Biochemist: A methionine on a loop of our target, a bacterial nickel transporter, lies right against the binder's second helix.

The target sequence is: MKKIGVVVLVTTLASSLFAHDLWVWGTQDKKLNVDMIYGHHFPAPEKIADERVSLFEPVKVIGEKETLSLKQVGEEAYHYEGDKLSKGAYLLNAYYKATPWIKTANGEWAMGKTRKDAKDVELCLIATMQGKALISVDGGDGKIISKTLDRGLEITPMFDSLKDIKEGKLLKFKLTLNGKAVKQAEVFGSYGGYASNDMASAAFAKTDLNGEFEFRPLKKGLWYLKSVVKNPTNDKDCETYQDKTTLIFEVK

The starting minibinder is: SLQEELEELKEELYPEFEAFKAFAAELRRLHGELAEEIDKEAQKVAKVFADMYYTIFQLQQAGLPF

Predicted complex (target, then binder):
């Protein structure tokens, strides 16, 4: 009771202190236009700092027949373009490569370092992030939407058609880390404009013993699901893996 | 530590969430004529739980630079 009351009070604190999420989303007009959204407020893209650009793989579009890397364009480093896609369903994929981060006792963070590189290290985390999106081009559909990448943390539909993604329909998903089910993990869901503060979420679930969870979107629009999972390493120089994932889809 | 306290709070909260969901499901089963109203009220409580869990999650992520 007392601890729950403390949580309620903290919900009004400033949101600028929170970590980045990684999303990916795009649409097609004359060309395929995709944003890698490395930031704090879905779906707003943010400039990616020059020193961080190399942490990311090029955004990919994954179709039934081929996977293509998109070209980054513009000075803000978040925007990608590709050739016009044919009618179909596709996956978009963004990937923040496994990167060690240390916090020293003075409270400072250093990118790309482990305990072997500094004194008085308070903690070391290896951060990895993966964004996925389900997109339809020209009203296309296909089983590609349930394809697993079998890399990193990912959320995958347990259904084969974008037609199932409707307001009020119970949707089933699986959470995997490097292809293995992640049990009893937290999953959050929300949509753009749900709330003005960063302490609100439209939905919450925990994965079961098979890494599965259910979600019923009660609002049309652009939704995401996200999860963050921590695991110990076998590395004395950096003790914790932290994996993040998102999945974007449109609810009709 | 703060992280340990936040983790303990999640462990205390989860049984309450599961108990609430079970209670709402039983009410819906017993009073099917009120299902729509029960669903509406249950959604309000479920959102409170979602917000509490997300607040804890965000506090656990606070200050991370990545």
């Amino acid at each position: 009771m007392k601890k729950i009351g403390v949580v309620v009070l903290v919900t009004t604190l400033a949101s600028s202190l929170f970590a980045h999420d990684l999303w990916v989303w795009g649409t097609q007009d004359k060309k395929l236009n995709v944003d890698m959204i490395y930031g704090h407020h879905f779906p707003a893209p943010e400039k990616i700092a020059d020193e961080r650009v190399s942490l990311f793989e090029p955004v990919k579009v994954i179709g039934e027949k081929e996977t293509l890397s998109l070209k980054q364009v513009g000075e803000e480093a978040y925007h990608y373009e590709g050739d016009k896609l044919s009618k179909g369903a596709y996956l978009l994929n963004a990937y923040y490569k496994a990167t060690p981060w240390i916090k020293t006792a003075n409270g400072e963070w250093a990118m790309g370092k482990t305990r072997k590189d500094a004194k008085d290290v308070e903690l070391c985390l290896i951060a990895t992030m993966q964004g996925k999106a389900l997109i339809s081009v020209d009203g296309g559909d296909g089983k590609i939407i349930s394809k697993t990448l079998d890399r990193g943390l990912e959320i995958t539909p347990m259904f084969d058609s974008l037609k199932d993604i409707k307001e009020g329909k119970l949707l089933k998903f699986k959470l995997t880390l490097n292809g293995k089910a992640v049990k009893q993990a937290e999953v959050f869901g929300s949509y753009g404009g749900y709330a003005s503060n960063d302490m609100a979420s439209a939905a919450f679930a925990k994965t079961d013993l098979n890494g599965e969870f259910e979600f019923r979107p009660l609002k049309k629009g652009l939704w995401y699901l996200k999860s963050v999972v921590k695991n110990p390493t076998n590395d004395k120089d950096c003790e914790t893996y932290q994996d993040k994932t998102t999945l974007i889809f449109e609810v009709k | 530590s703060l992280q340990e306290e936040l983790e303990e709070l999640k462990e205390e909260l989860y049984p309450e969430f599961e108990a609430f969901k079970a209670f709402a499901a039983e009410l819906r089963r017993l009073h099917g004529e009120l299902a729509e109203e029960i669903d509406k009220e249950a959604q309000k409580v479920a959102k409170v739980f979602a917000d509490m869990y997300y607040t804890i999650f965000q506090l656990q992520q606070a200050g991370l630079p990545f």

What surrounds that methionine?

Structural biologist: That is the target's Met199. The binder's second helix runs past it and over the strands carrying the target's Phe188 and Phe204. The first helix lies alongside, and a short tail reaches the target's Trp101 and Trp109. All structures and outcomes here are model predictions, so experiments might show something different.

Biochemist: The first round swaps the binder's Asp51 to Thr. How is predicted binding affected?

Structural biologist: Positively, so Thr51 enters the working design. Like aspartate, this second-helix threonine rests on the target's Ala200 and hydrogen-bonds to the Ser201 backbone. The binder's Lys47 gains contact with the target's Ala202, and its Ala50 with Ser201, although its Arg28 comes near the like-charged Arg216. Threonine may help by keeping the hydrogen bond without pressing a charge against the loop.

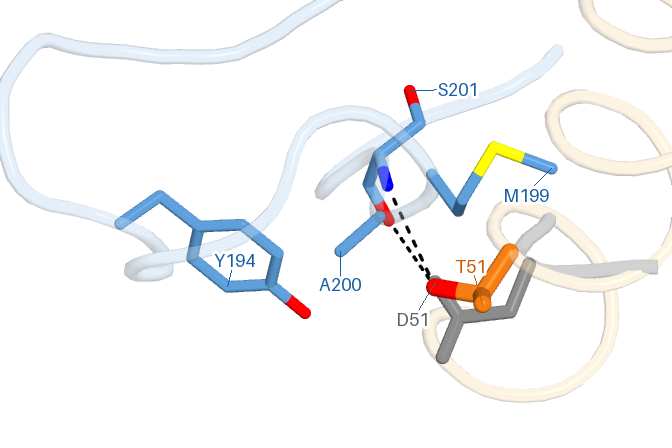
Asp51 to Thr beside the target's Met199, Ala200 and Ser201, with the old side chain gray, the new one orange and target residues blue. Each close-up shows one of several predicted models, with close polar atoms joined by dashes; only those that persist from model to model count as bonds in the text.

Biochemist: Verdict on Phe66 to Ile, at the tip of the binder's tail?

Structural biologist: Detrimental, in the prediction, so Phe66 stays. Its ring lies against the target's Trp101, Leu125, Ala127, Met129 and Gln242. Isoleucine keeps the backbone bond to His20 but no longer reaches Met129 or Gln242, and the binder's Gln61 loses its hydrogen bond to Gln242. A shorter, branched side chain probably underfills this pocket.

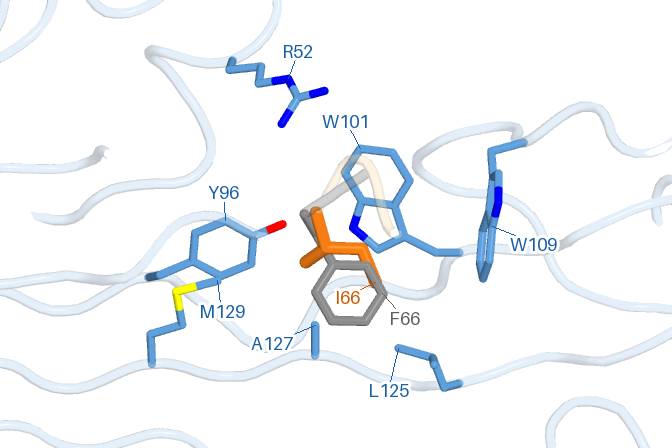
Phe66 to Ile among the target's Trp101, Leu125, Ala127 and Met129.

Biochemist: Does Tyr54 to His, in the second helix, make this a weaker binder?

Structural biologist: No, a stronger one is predicted, and His54 is carried forward. It keeps tyrosine's contacts with the target's Phe188, Met199 and Ser201, and the hydrogen bond to Lys226. It gives up Ala200 but adds hydrogen bonds to the backbone of Asp198 and Met199. Meanwhile, the binder's Thr55 loses its bond to that Met199 backbone, and its Phe57 leaves Lys226. The smaller, polar ring seems better matched to the loop's backbone.

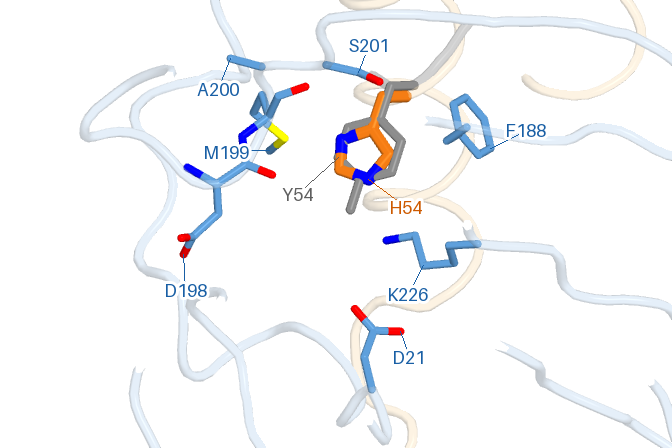
Tyr54 to His near the target's Phe188, Asp198, Met199 and Lys226.

Biochemist: Is Tyr53 to Lys, next door, an upgrade?

Structural biologist: No, a large predicted downgrade. Tyrosine sits on the target's Phe188 and Phe204. Lysine still touches both and forms a salt bridge with Glu186, while the binder's Phe49 gains contact with Phe204. But the first helix suffers: its Lys10 loses its own bridge to Glu186, Glu8 loses one to the target's Lys3, and Tyr14 leaves Lys206. The new charge may compete with Lys10 while sitting poorly on an aromatic surface.

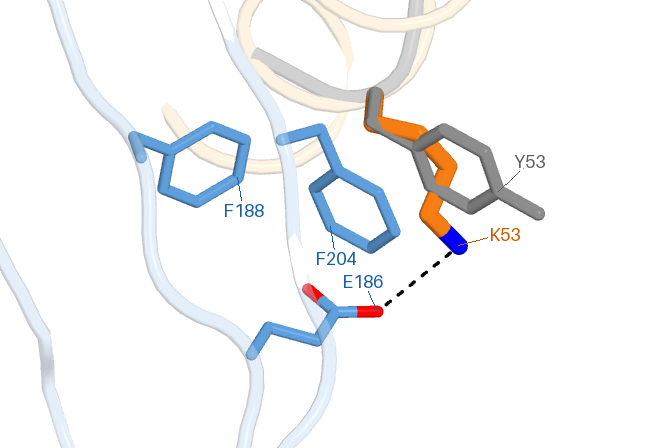
Tyr53 to Lys with the target's Glu186, Phe188 and Phe204.

Biochemist: How does Tyr53 to Trp affect binding?

Structural biologist: Negatively, by the prediction. Tryptophan keeps the target's Phe188 and Phe204 and also touches Glu186, so lost contacts don't explain it. The larger ring may simply be too bulky here.

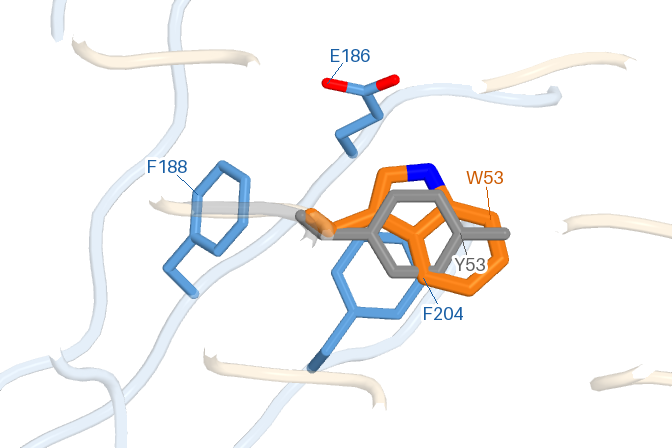
Tyr53 to Trp beside the target's Glu186, Phe188 and Phe204.

Biochemist: And the verdict on Tyr53 to Gln?

Structural biologist: Predicted to be detrimental, so the working design keeps Tyr53. Glutamine touches the same target phenylalanines, and the binder's Tyr14 gains contact with Phe204. The contacts show no obvious fault, but a polar amide is presumably a poor cover for those greasy rings.

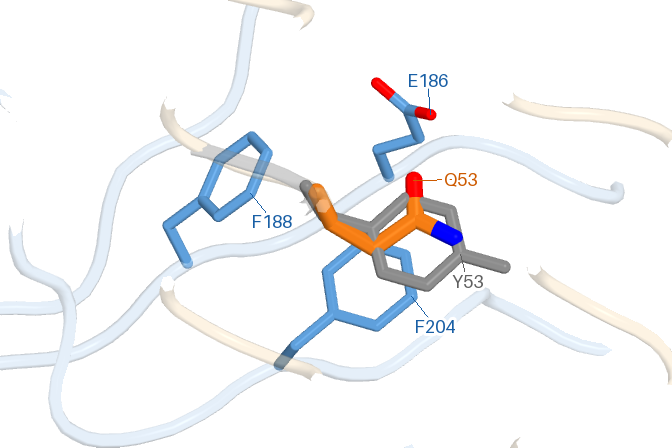
Tyr53 to Gln against the target's Phe188 and Phe204.

Biochemist: Does Phe66 to Gln weaken binding?

Structural biologist: Yes, it is predicted to be much weaker, and the swap is dropped. The residue's backbone hydrogen-bonds to the target's His20, Tyr38 and Arg52, but the packing against Trp101, Ala127, Met129 and Gln242 disappears. The binder's Gln61 also loses Gln242, and its Glu8 loses Lys3. Those backbone bonds apparently cannot replace a filled hydrophobic pocket.

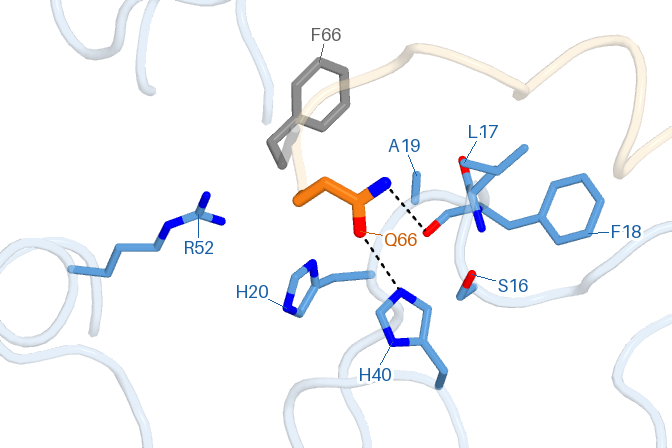
Phe66 to Gln near the target's Phe18, His20 and Arg52.

Biochemist: Is Phe57 to Leu, further along the second helix, an upgrade?

Structural biologist: No, more of a sidegrade in the model, so Phe57 remains. Leucine covers the target's Phe188 and Val228 as phenylalanine does, suggesting that a ring is optional here. The salt bridge from the binder's Glu8 to the target's Lys3 goes, with little apparent net cost.

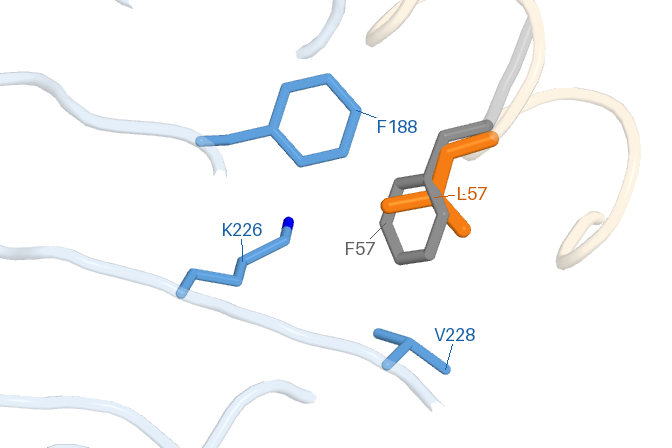
Phe57 to Leu beside the target's Phe188, Lys226 and Val228.

Biochemist: How is binding affected by Pro65 to Ile, in the tail?

Structural biologist: Very negatively in the prediction, and proline stays. Pro65 rests against the target's Trp101 and Trp109, with its backbone hydrogen-bonded to Arg52. With isoleucine the binder has no reliable placement, so I can't describe new contacts. Proline restricts the backbone and stacks well on aromatic rings, and either property might hold the tail in place.

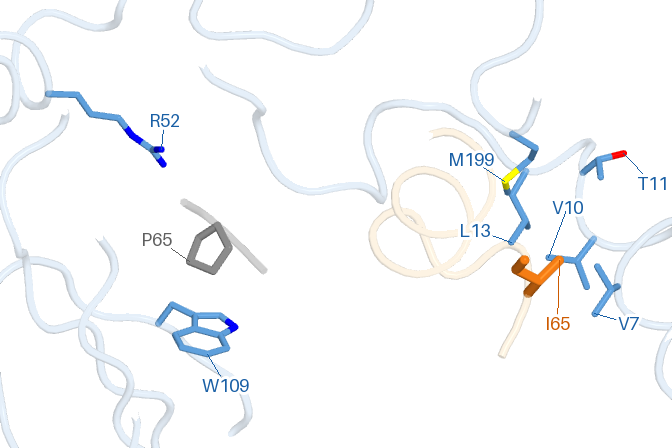
Pro65 to Ile, overlaid on the earlier design's pose, near the target's Arg52 and Trp109.

Biochemist: Verdict on Phe66 to Tyr?

Structural biologist: Detrimental, the model says, so Phe66 is retained. Tyrosine touches the target's Trp101, Leu125 and Ala127 and hydrogen-bonds to Gln242, but misses Met129. The binder's Gln61 loses its bond to Gln242, and its Thr55 leaves the target's Val7. Isoleucine and glutamine also cost the Met129 contact and the Gln61 bond, so this pocket seems to suit a plain, nonpolar ring.

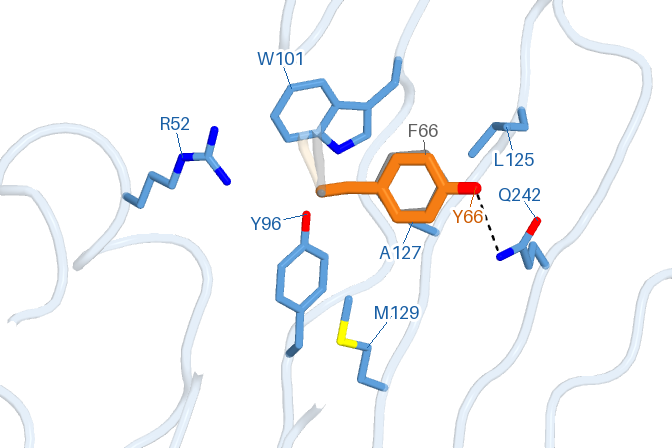
Phe66 to Tyr among the target's Trp101, Ala127, Met129 and Gln242.

Biochemist: Does Tyr53 to Leu make it a weaker binder?

Structural biologist: No, a stronger one by prediction, and Leu53 joins Thr51 and His54 in the working design. Leucine keeps the target's Phe188 and Phe204. The binder's Tyr14 now lies against Phe204 and Glu186 and hydrogen-bonds to the latter. My inference is that leucine covers the rings while leaving room for Tyr14. Tryptophan is bulkier, while glutamine and lysine bring polarity to a greasy patch.

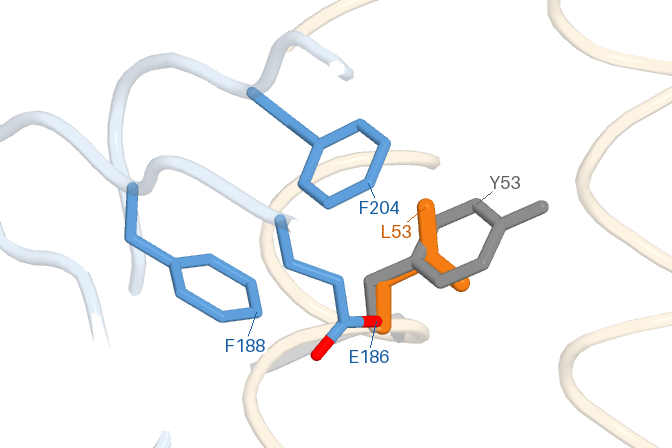
Tyr53 to Leu with the target's Glu186, Phe188 and Phe204.

Biochemist: Is Gln58 to Met an upgrade?

Structural biologist: No, a predicted sidegrade, so Gln58 stays. From the second helix, both side chains touch the target's Phe18 and Met199, but methionine cannot make glutamine's hydrogen bond to the Asp198 backbone. Better hydrophobic contact may offset that loss.

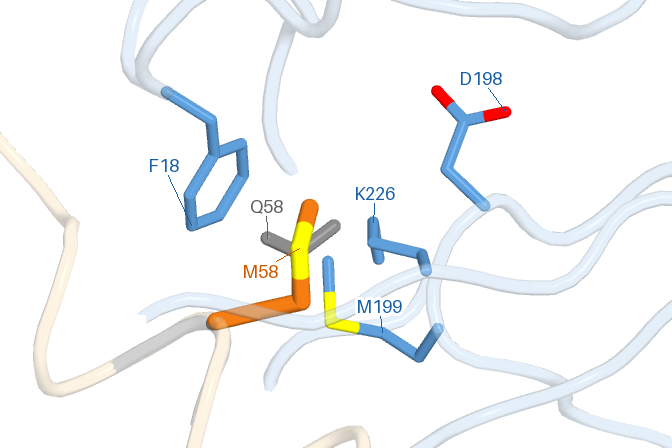
Gln58 to Met near the target's Phe18, Asp198 and Met199.

Biochemist: What does Leu13 to Gln, in the first helix, do to binding?

Structural biologist: It hurts badly in the prediction, and leucine is kept. Leu13 touches the target's Ile4 in the starting design but has no consistent target contact in the working one. With glutamine, the model cannot place the binder with confidence. The interface contacts don't explain this; perhaps leucine helps hold the binder's own helices together.

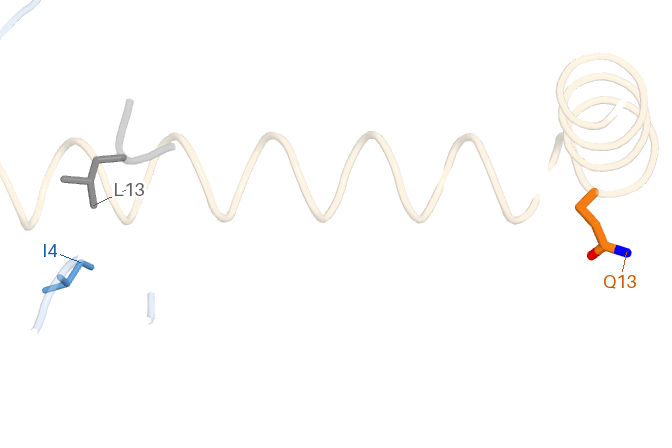
Leu13 to Gln, overlaid on the earlier design's pose, with the target's Ile4.

Biochemist: Verdict on Phe57 to Leu, now with Leu53 present?

Structural biologist: Neutral again in the prediction, and not adopted. Leucine preserves the contacts with the target's Phe188 and Val228. The binder's Gln61 gains a hydrogen bond to the target's Lys244. Around the target's Arg216, the binder loses both a salt bridge from Asp39 and the unfavorable closeness of Arg28, changes that may roughly cancel.

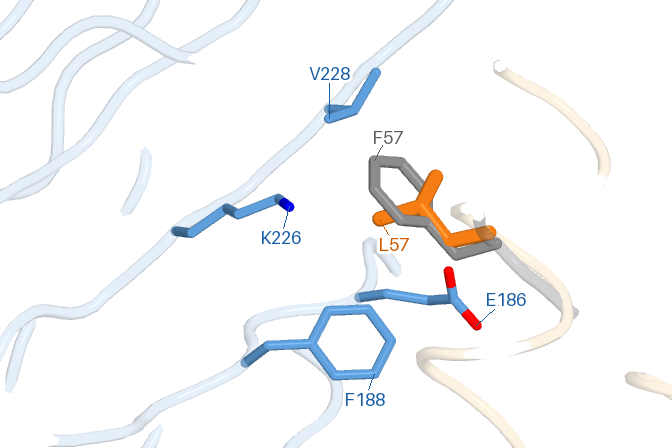
Phe57 to Leu with the target's Glu186, Phe188, Lys226 and Val228.

Biochemist: Does Phe57 to His weaken binding?

Structural biologist: No, predicted binding is essentially unchanged, so Phe57 stays. Histidine also lies on the target's Phe188 and Val228, and the binder's Gln61 again picks up Lys244. This position appears to accept quite different side chains that reach that surface.

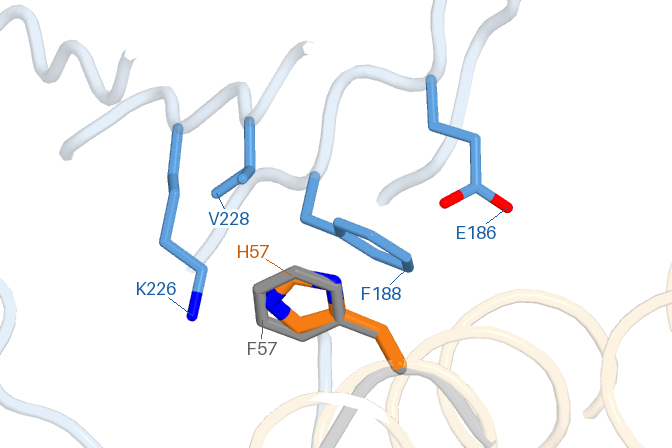
Phe57 to His beside the target's Phe188, Lys226 and Val228.

Biochemist: Is Gln43 to Arg, earlier in the second helix, an upgrade?

Structural biologist: No, the model calls it a sidegrade, and Gln43 remains. Either side chain rests on the target's Leu218, probably through its carbon stem. With arginine, the target's Arg216 loses both its salt bridge to the binder's Asp39 and its like-charged neighbor Arg28, and the binder's Lys47 leaves the target's Tyr194. The added charge brings no evident benefit.

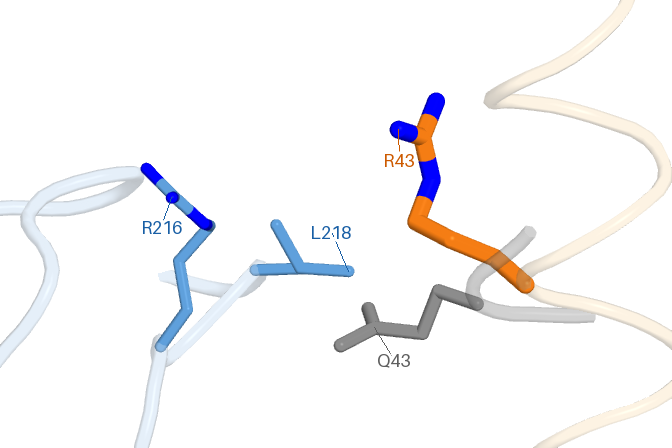
Gln43 to Arg near the target's Arg216 and Leu218.

Biochemist: Which design comes out best overall?

Structural biologist: The one combining Asp51 to Thr, Tyr54 to His and Tyr53 to Leu. It is predicted to bind far better than the start, with a confidently modelled interface.

Its sequence is: SLQEELEELKEELYPEFEAFKAFAAELRRLHGELAEEIDKEAQKVAKVFATMLHTIFQLQQAGLPF

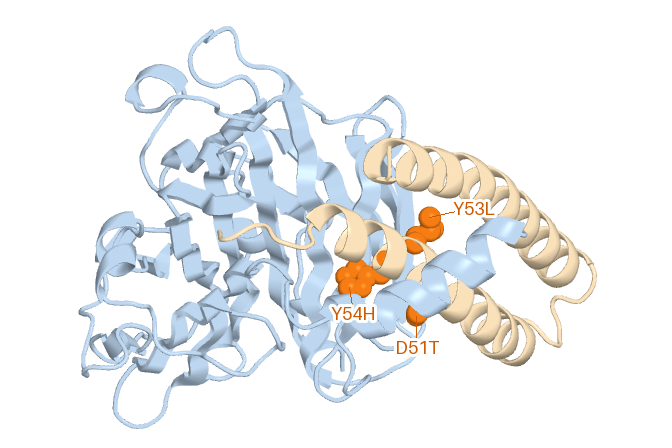
The whole final complex, with the target pale blue, the binder pale orange and the side chains that differ from the start as orange spheres.

Biochemist: So what does this target want from a binder?

Structural biologist: The predictions favor a compact, nonpolar side chain at binder position 53, covering the target's Phe188 and Phe204 with Tyr14 alongside. Against the target's loop from Asp198 to Ser201, they favor modest side chains that hydrogen-bond to backbone, threonine at 51 and histidine at 54. In the tail, they favor Pro65 against the target's tryptophans and Phe66 reaching Met129. Binder positions 43, 57 and 58 tolerate the alternatives tried. The predictions argue against bulk, charge or an amide at 53, a smaller or more polar residue at 66, and losing Pro65 or Leu13, even though that leucine makes no lasting contact with the target.